The target, a response regulatory domain-containing protein from Robiginitomaculaceae, presents a largely helical site where greasy side chains lie among charged ones. A binder must somehow cover the former without stranding the latter away from water.

Target: MRRFLLVDDDEHEFMFVKFLLKDRYKNDFTLTYAQNIEEAQTHLAKEGVDVILLDDRLSRGLTSADSIPQLQKAAFNVPIIVISKDIDAKHLKDRRRLGITKVVDKFKLRDELANGLLD

Starting nanobody: QVQLAETGGGLVQPGGARTLSCAASESISRFFRMGWYRQAPGKPRELVAEINSGGRENYGDSLKGRFTISRDNAANTVNLQMNNLAPEDTALYYCNAVRLYDYSASEYWGQGTQVTVSS

Modelled complex:
Amino acid sequence: MRRFLLVDDDEHEFMFVKFLLKDRYKNDFTLTYAQNIEEAQTHLAKEGVDVILLDDRLSRGLTSADSIPQLQKAAFNVPIIVISKDIDAKHLKDRRRLGITKVVDKFKLRDELANGLLD
Amino acid sequence: QVQLAETGGGLVQPGGARTLSCAASESISRFFRMGWYRQAPGKPRELVAEINSGGRENYGDSLKGRFTISRDNAANTVNLQMNNLAPEDTALYYCNAVRLYDYSASEYWGQGTQVTVSS
């Protein structure tokens, strides 16, 4: 029913997100995984996505400030939630300019989901 | 290093019952979730049943409520009771376990046990 795309270059973080979503939503969701921007754009071009979950830092020193403009070329107004271990990072201070729906502390993601983050 | 061992597979007549058991090399209380998946030839692997550390159960939609998952802490096993078996239940049944850390996860699989429902 709800269609999520995770962009995260660490498969262990992907597994963490996957298992939390399965625990909360059981079988009533889909999660597509992209390890990089190119994979994410490919998925966005082929299928509808309701929410993008974006790890703030990807390979080659990319931050969400670099990643979001590239995703928006394919996203067509899809909400973007940034998952970060440093929510006070300088590039995250101007969330509206970046087009970020919300920034979530990676270490509090379990609690945020329990409180309805993605409902 | 976690090891999972399935037992209980084999040949069964239509309408029959069978219990699969999964023994773990560590205490099953250390896993976020344990469960059973199955895969028939030419079909994708699908969830059969899962049980989390708090005892909450979740079942695959295709099972019509015929299967029951349970945890036996004394035996350190997770068991799958299967009733009213039909030829479409023929598959390789895999035990699965998930362990969560701060912001990562590990997933473990058994080698699988074959259940064959003869005509």

Numbering runs sequentially along each chain, not by an antibody scheme. All structures and binding effects are predictions from modelled interfaces, not measurements. Each variant is built on and compared with the incumbent, the best design so far.

## Variant 1

Problem: Does Y103K, in the binder's CDR3 loop, reduce predicted affinity?

Solution: Yes, it seems to decrease. Neither the tyrosine nor the lysine design docks convincingly, so contacts cannot explain why.

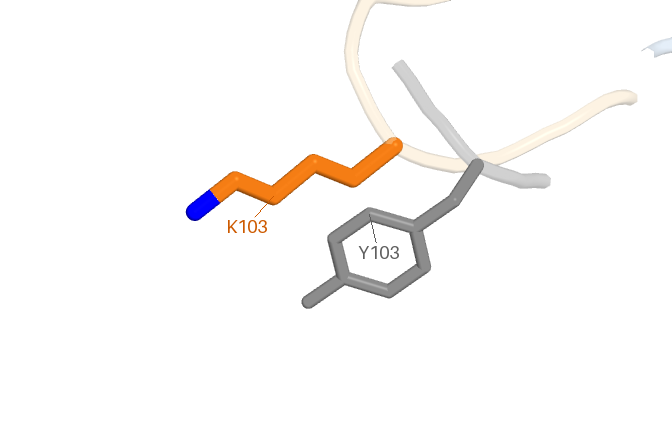
Y103K, with no target residue nearby; close-ups show old side chains gray, new ones orange and target residues blue. Throughout, dashed lines are the polar contacts of just the one model drawn; a bond that most other predictions lack is treated as absent in the text.

## Variant 2

Problem: Would F32L in CDR1 with R56P in CDR2 compromise the binder's hold?

Solution: Yes, the modelled hold weakens. An aromatic ring and a positive charge go together, but with no reliable pose, neither can be blamed.

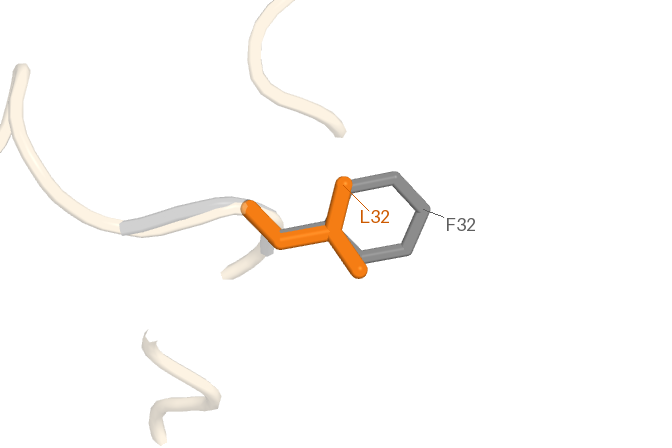
F32L, with no target residue in range.

## Variant 3

Problem: Identify the impact of Y103D on binding strength.

Solution: Predicted strength decreases. Acid fares worse than tyrosine here, as base does, though placement remains too uncertain to say why.

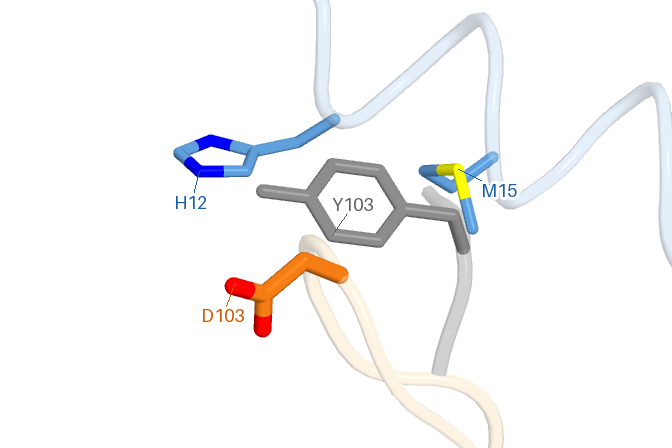
Y103D beside target H12 and M15.

## Variant 4

Problem: Is the CDR2 variant S53D/E57T going to bind worse?

Solution: No, it is predicted to bind far better and becomes the incumbent. A credible pose emerges, with D53 forming a salt bridge to the target's R110 and T57 grazing its K26. The charge pair plausibly anchors the loop, although neither mutation is tested alone.

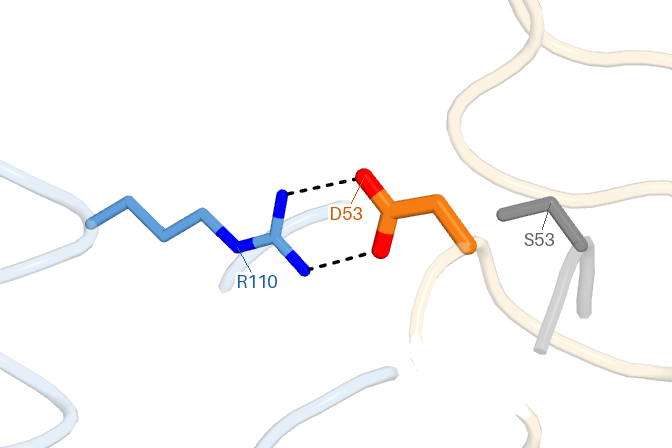
S53D with target R110.

## Variant 5

Problem: Does F32L with V98I in CDR3 reduce affinity?

Solution: Yes, predicted affinity falls steeply, and the pose becomes uncertain. In the incumbent, F32 rests against target F19, L20, D23 and R110, while V98 meets F19. Both replacements are hydrophobic, suggesting that shape matters at one or both positions.

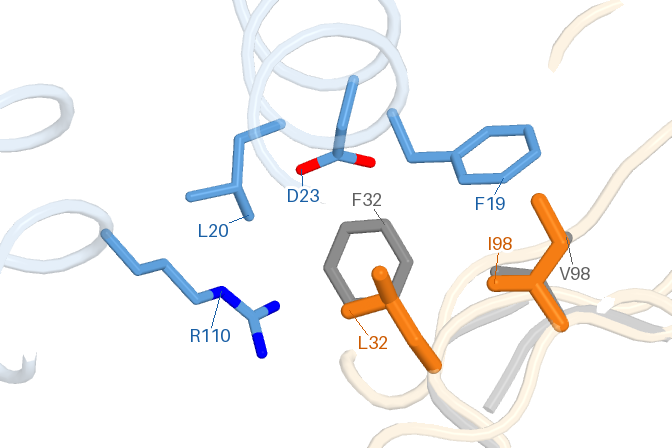
F32L and V98I near target F19, L20, D23 and R110.

## Variant 6

Problem: Would D102W in CDR3 compromise the hold?

Solution: Yes, severely, according to the prediction. D102 lies against the target's F107, but tryptophan yields no dependable pose. Its bulk may not fit, even beside another aromatic ring.

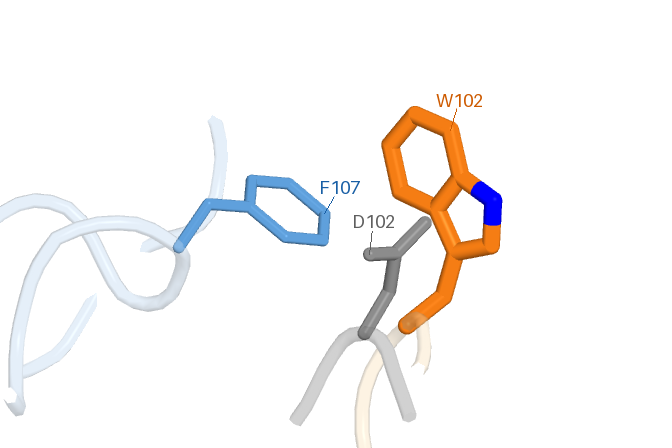
D102W with target F107.

## Variant 7

Problem: Identify the impact of L100Y with Y103G, both in CDR3.

Solution: Computed binding strength drops sharply, with no settled pose. L100 contacts target F16, and Y103 spans E13, F16, V17, I83, K106 and F107. Enlarging one side chain could crowd the interface, and removing the other could leave a gap.

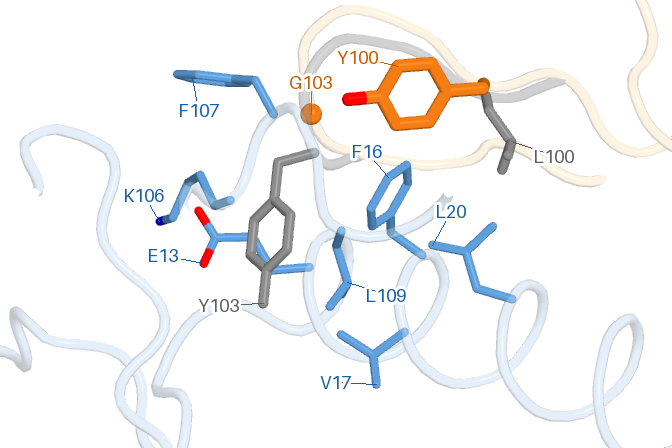
L100Y and Y103G near target E13, F16, K106 and F107.

## Variant 8

Problem: Is the Y103V variant going to bind worse?

Solution: No, better in the model, so valine is kept. It retains target K106 and F107 and adds K85, giving up E13, F16, V17 and I83. The binder's R56 also reaches target K26. A compact, branched side chain may seat the loop better despite touching less.

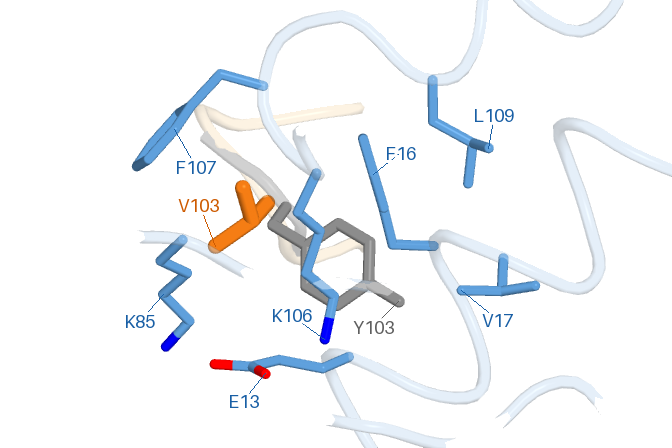
Y103V among target E13, F16, K85, K106 and F107.

## Variant 9

Problem: Does Y101R in CDR3 reduce affinity?

Solution: Yes, it seems to decrease greatly, and docking becomes unreliable. Y101 only brushes the target's F16, so lost contact explains little; the added charge may be unwelcome.

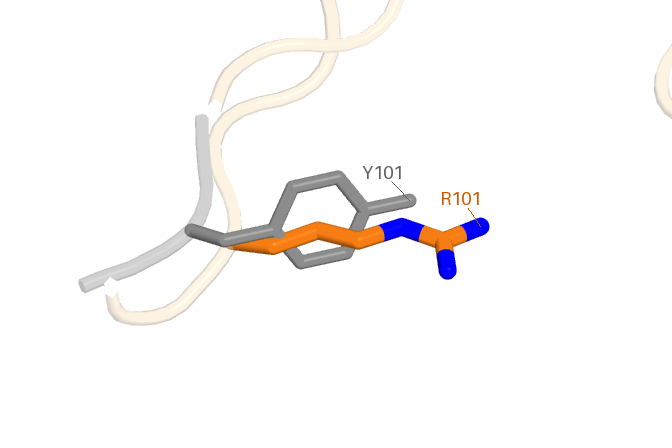
Y101R, with no target residue close by.

## Variant 10

Problem: Would V98W compromise the hold?

Solution: Yes, the predicted hold is much weaker. Valine sits against the target's F19, whereas tryptophan leaves no trustworthy pose, probably for lack of room.

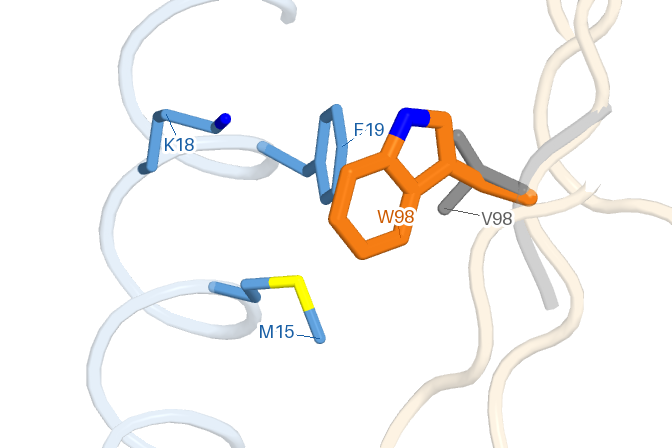
V98W near target M15, K18 and F19.

## Variant 11

Problem: Identify the impact of V103F on binding strength.

Solution: Predicted strength decreases. Phenylalanine keeps target K106 and gains E13 but loses K85 and F107, while the binder's S104 leaves target H12. Like tyrosine, this ring apparently fits less well than valine.

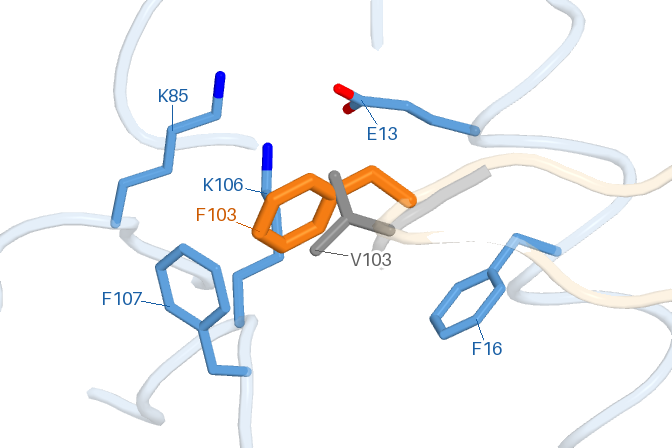
V103F among target E13, K85, K106 and F107.

## Variant 12

Problem: Is the variant combining F32I with N58K in CDR2 going to bind worse?

Solution: Yes, far worse in the model, with no clear pose. F32's ring leaves the patch around target F19. N58 normally leans on target K26 and hydrogen-bonds to N27, so lysine could break that bond and face a like charge. Either mutation might be responsible.

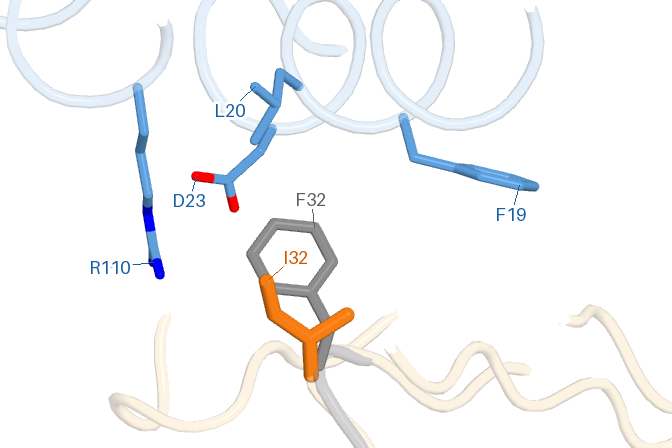
F32I near target F19, L20, D23 and R110.

## Variant 13

Problem: Does A105T in CDR3 reduce affinity?

Solution: Yes, computed affinity plunges and the pose is no longer secure. A105 nestles against target M15, F16 and F19 while hydrogen-bonding to H12, backbone to backbone. So close an approach probably cannot accommodate threonine's branch.

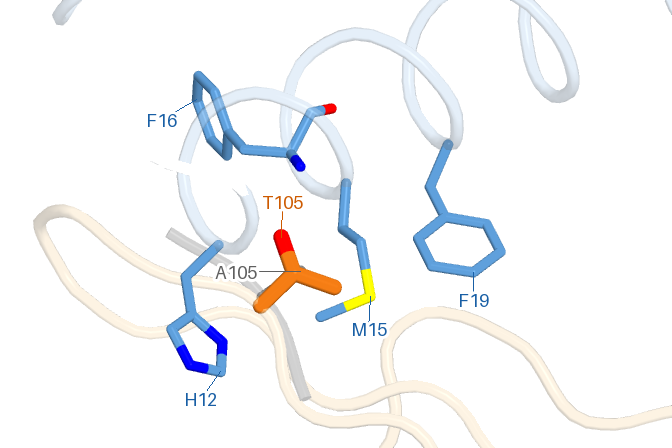
A105T near target H12, M15, F16 and F19.

## Variant 14

Problem: Would R33F in CDR1 compromise the hold?

Solution: Unlikely; the hold is predicted to tighten, and F33 joins the incumbent. Arginine's salt bridge with target D23 gives way to packing against F19, K22 and D23. Covering an aromatic ring and lysine's hydrocarbon stem seems worth more than this charge pair.

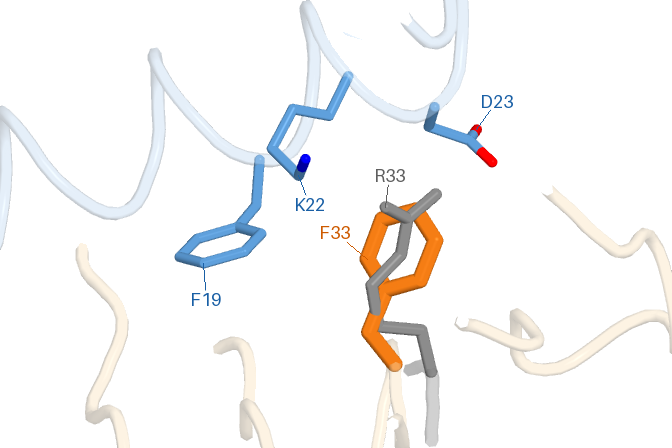
R33F with target F19, K22 and D23.

## Variant 15

Problem: Identify the impact of T57F with Y101H.

Solution: Predicted binding strength is essentially unaffected, so the incumbent stays. Position 57 hydrogen-bonds to target K26 through its backbone, which either residue can supply. Histidine, like tyrosine, merely skims target F16.

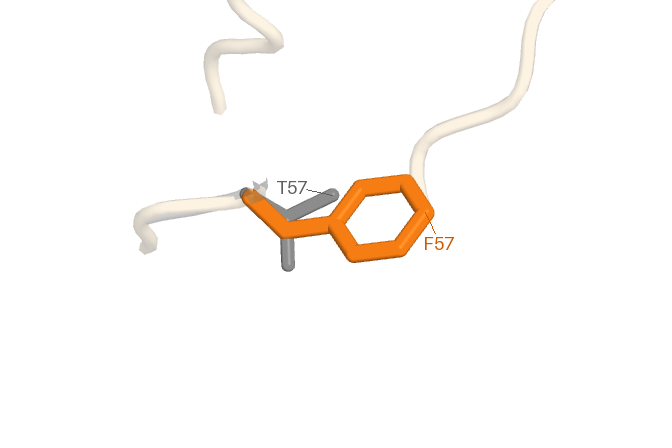
T57F, with no target residue near enough to draw.

## Variant 16

Problem: Is the CDR3 variant Y101L/S106Y going to bind worse?

Solution: No, it is expected to bind better, and both mutations carry forward. Y106 packs against target H12, which serine only grazes, while L101 makes no lasting contact. Elsewhere, the binder's R56 trades target K26 for a salt bridge with D23, V103 adds target E13 and F16, and D102 leaves target F107. The new ring may help, but the credit cannot be separated.

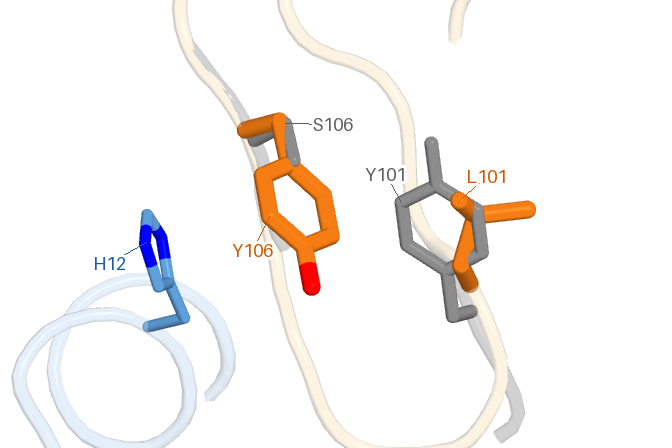
S106Y and Y101L, with target H12.

## Variant 17

Problem: Does L100N reduce affinity?

Solution: Yes, predicted affinity falls heavily, and no firm pose remains. Leucine covers the target's F16; a similarly sized polar amide is presumably a poor partner for that ring.

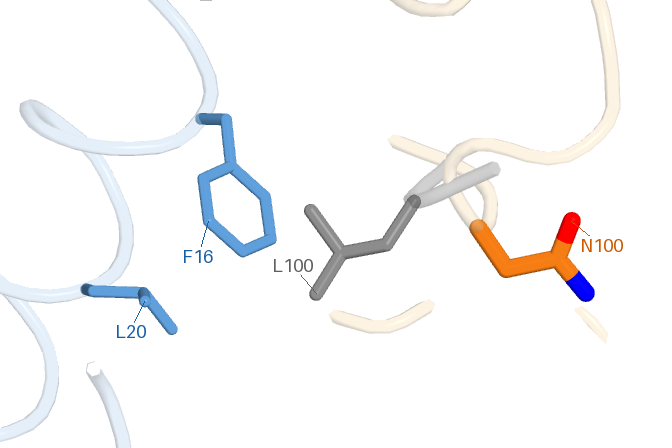
L100N near target F16 and L20.

## Variant 18

Problem: Would V103L with A105R compromise the hold?

Solution: Yes, the modelled hold weakens drastically and placement becomes doubtful. Leucine alters the fit around target K106 and F107, while arginine replaces the methyl tucked against M15 and F16. The threonine result makes crowding at 105 plausible, though leucine may contribute.

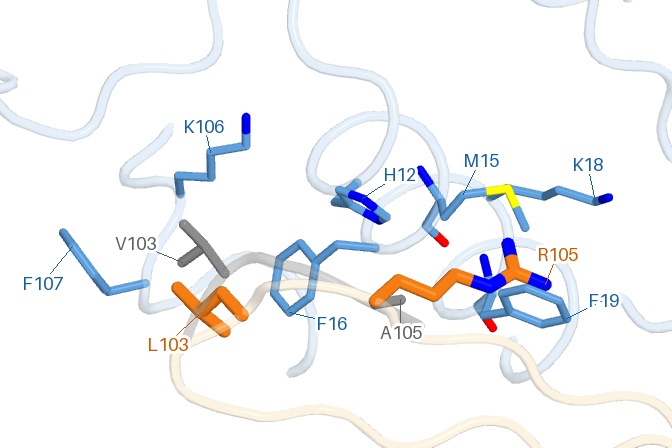
V103L and A105R near target H12, M15, F16, K106 and F107.

## What the target wants

The best design overall is variant 16, carrying R33F, S53D, E57T, Y101L, Y103V and S106Y. It docks convincingly and is predicted to bind far better than the start.

Final nanobody: QVQLAETGGGLVQPGGARTLSCAASESISRFFFMGWYRQAPGKPRELVAEINDGGRTNYGDSLKGRFTISRDNAANTVNLQMNNLAPEDTALYYCNAVRLLDVSAYEYWGQGTQVTVSS

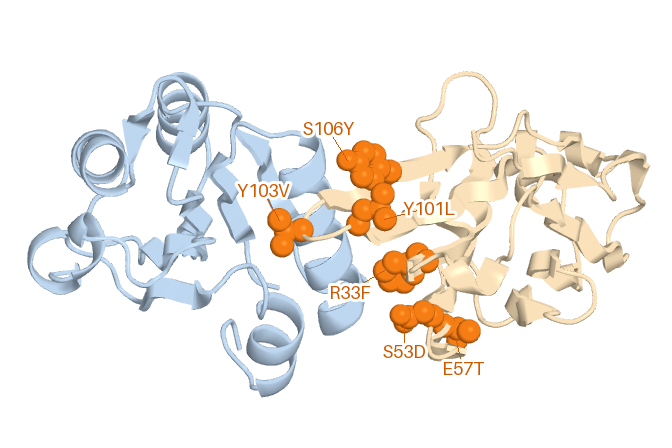
The final complex, with the target pale blue, the binder pale orange and mutated side chains as orange spheres.

The predictions favor closely fitted hydrophobic cover for the target's M15, F16 and F19. On the binder, that means phenylalanines at 32 and 33, valine at 98, leucine at 100 and a tiny alanine at 105. Valine suits 103, beside target F107, and Y106 lies against target H12.

Polar partners complete the modelled interface. The binder's E50, D53 and R56 pair with target K22, R110 and D23, respectively, although R56 also sits near the like-charged R110. Binder N52 hydrogen-bonds to target D23, while binder residues 57 to 59 and D61 engage target K26 and N27.

Positions 57 and 101 appear more forgiving, apart from arginine at 101. The predictions argue against tryptophan at 98 or 102, rings at 103, a polar amide at 100 and extra bulk at 105.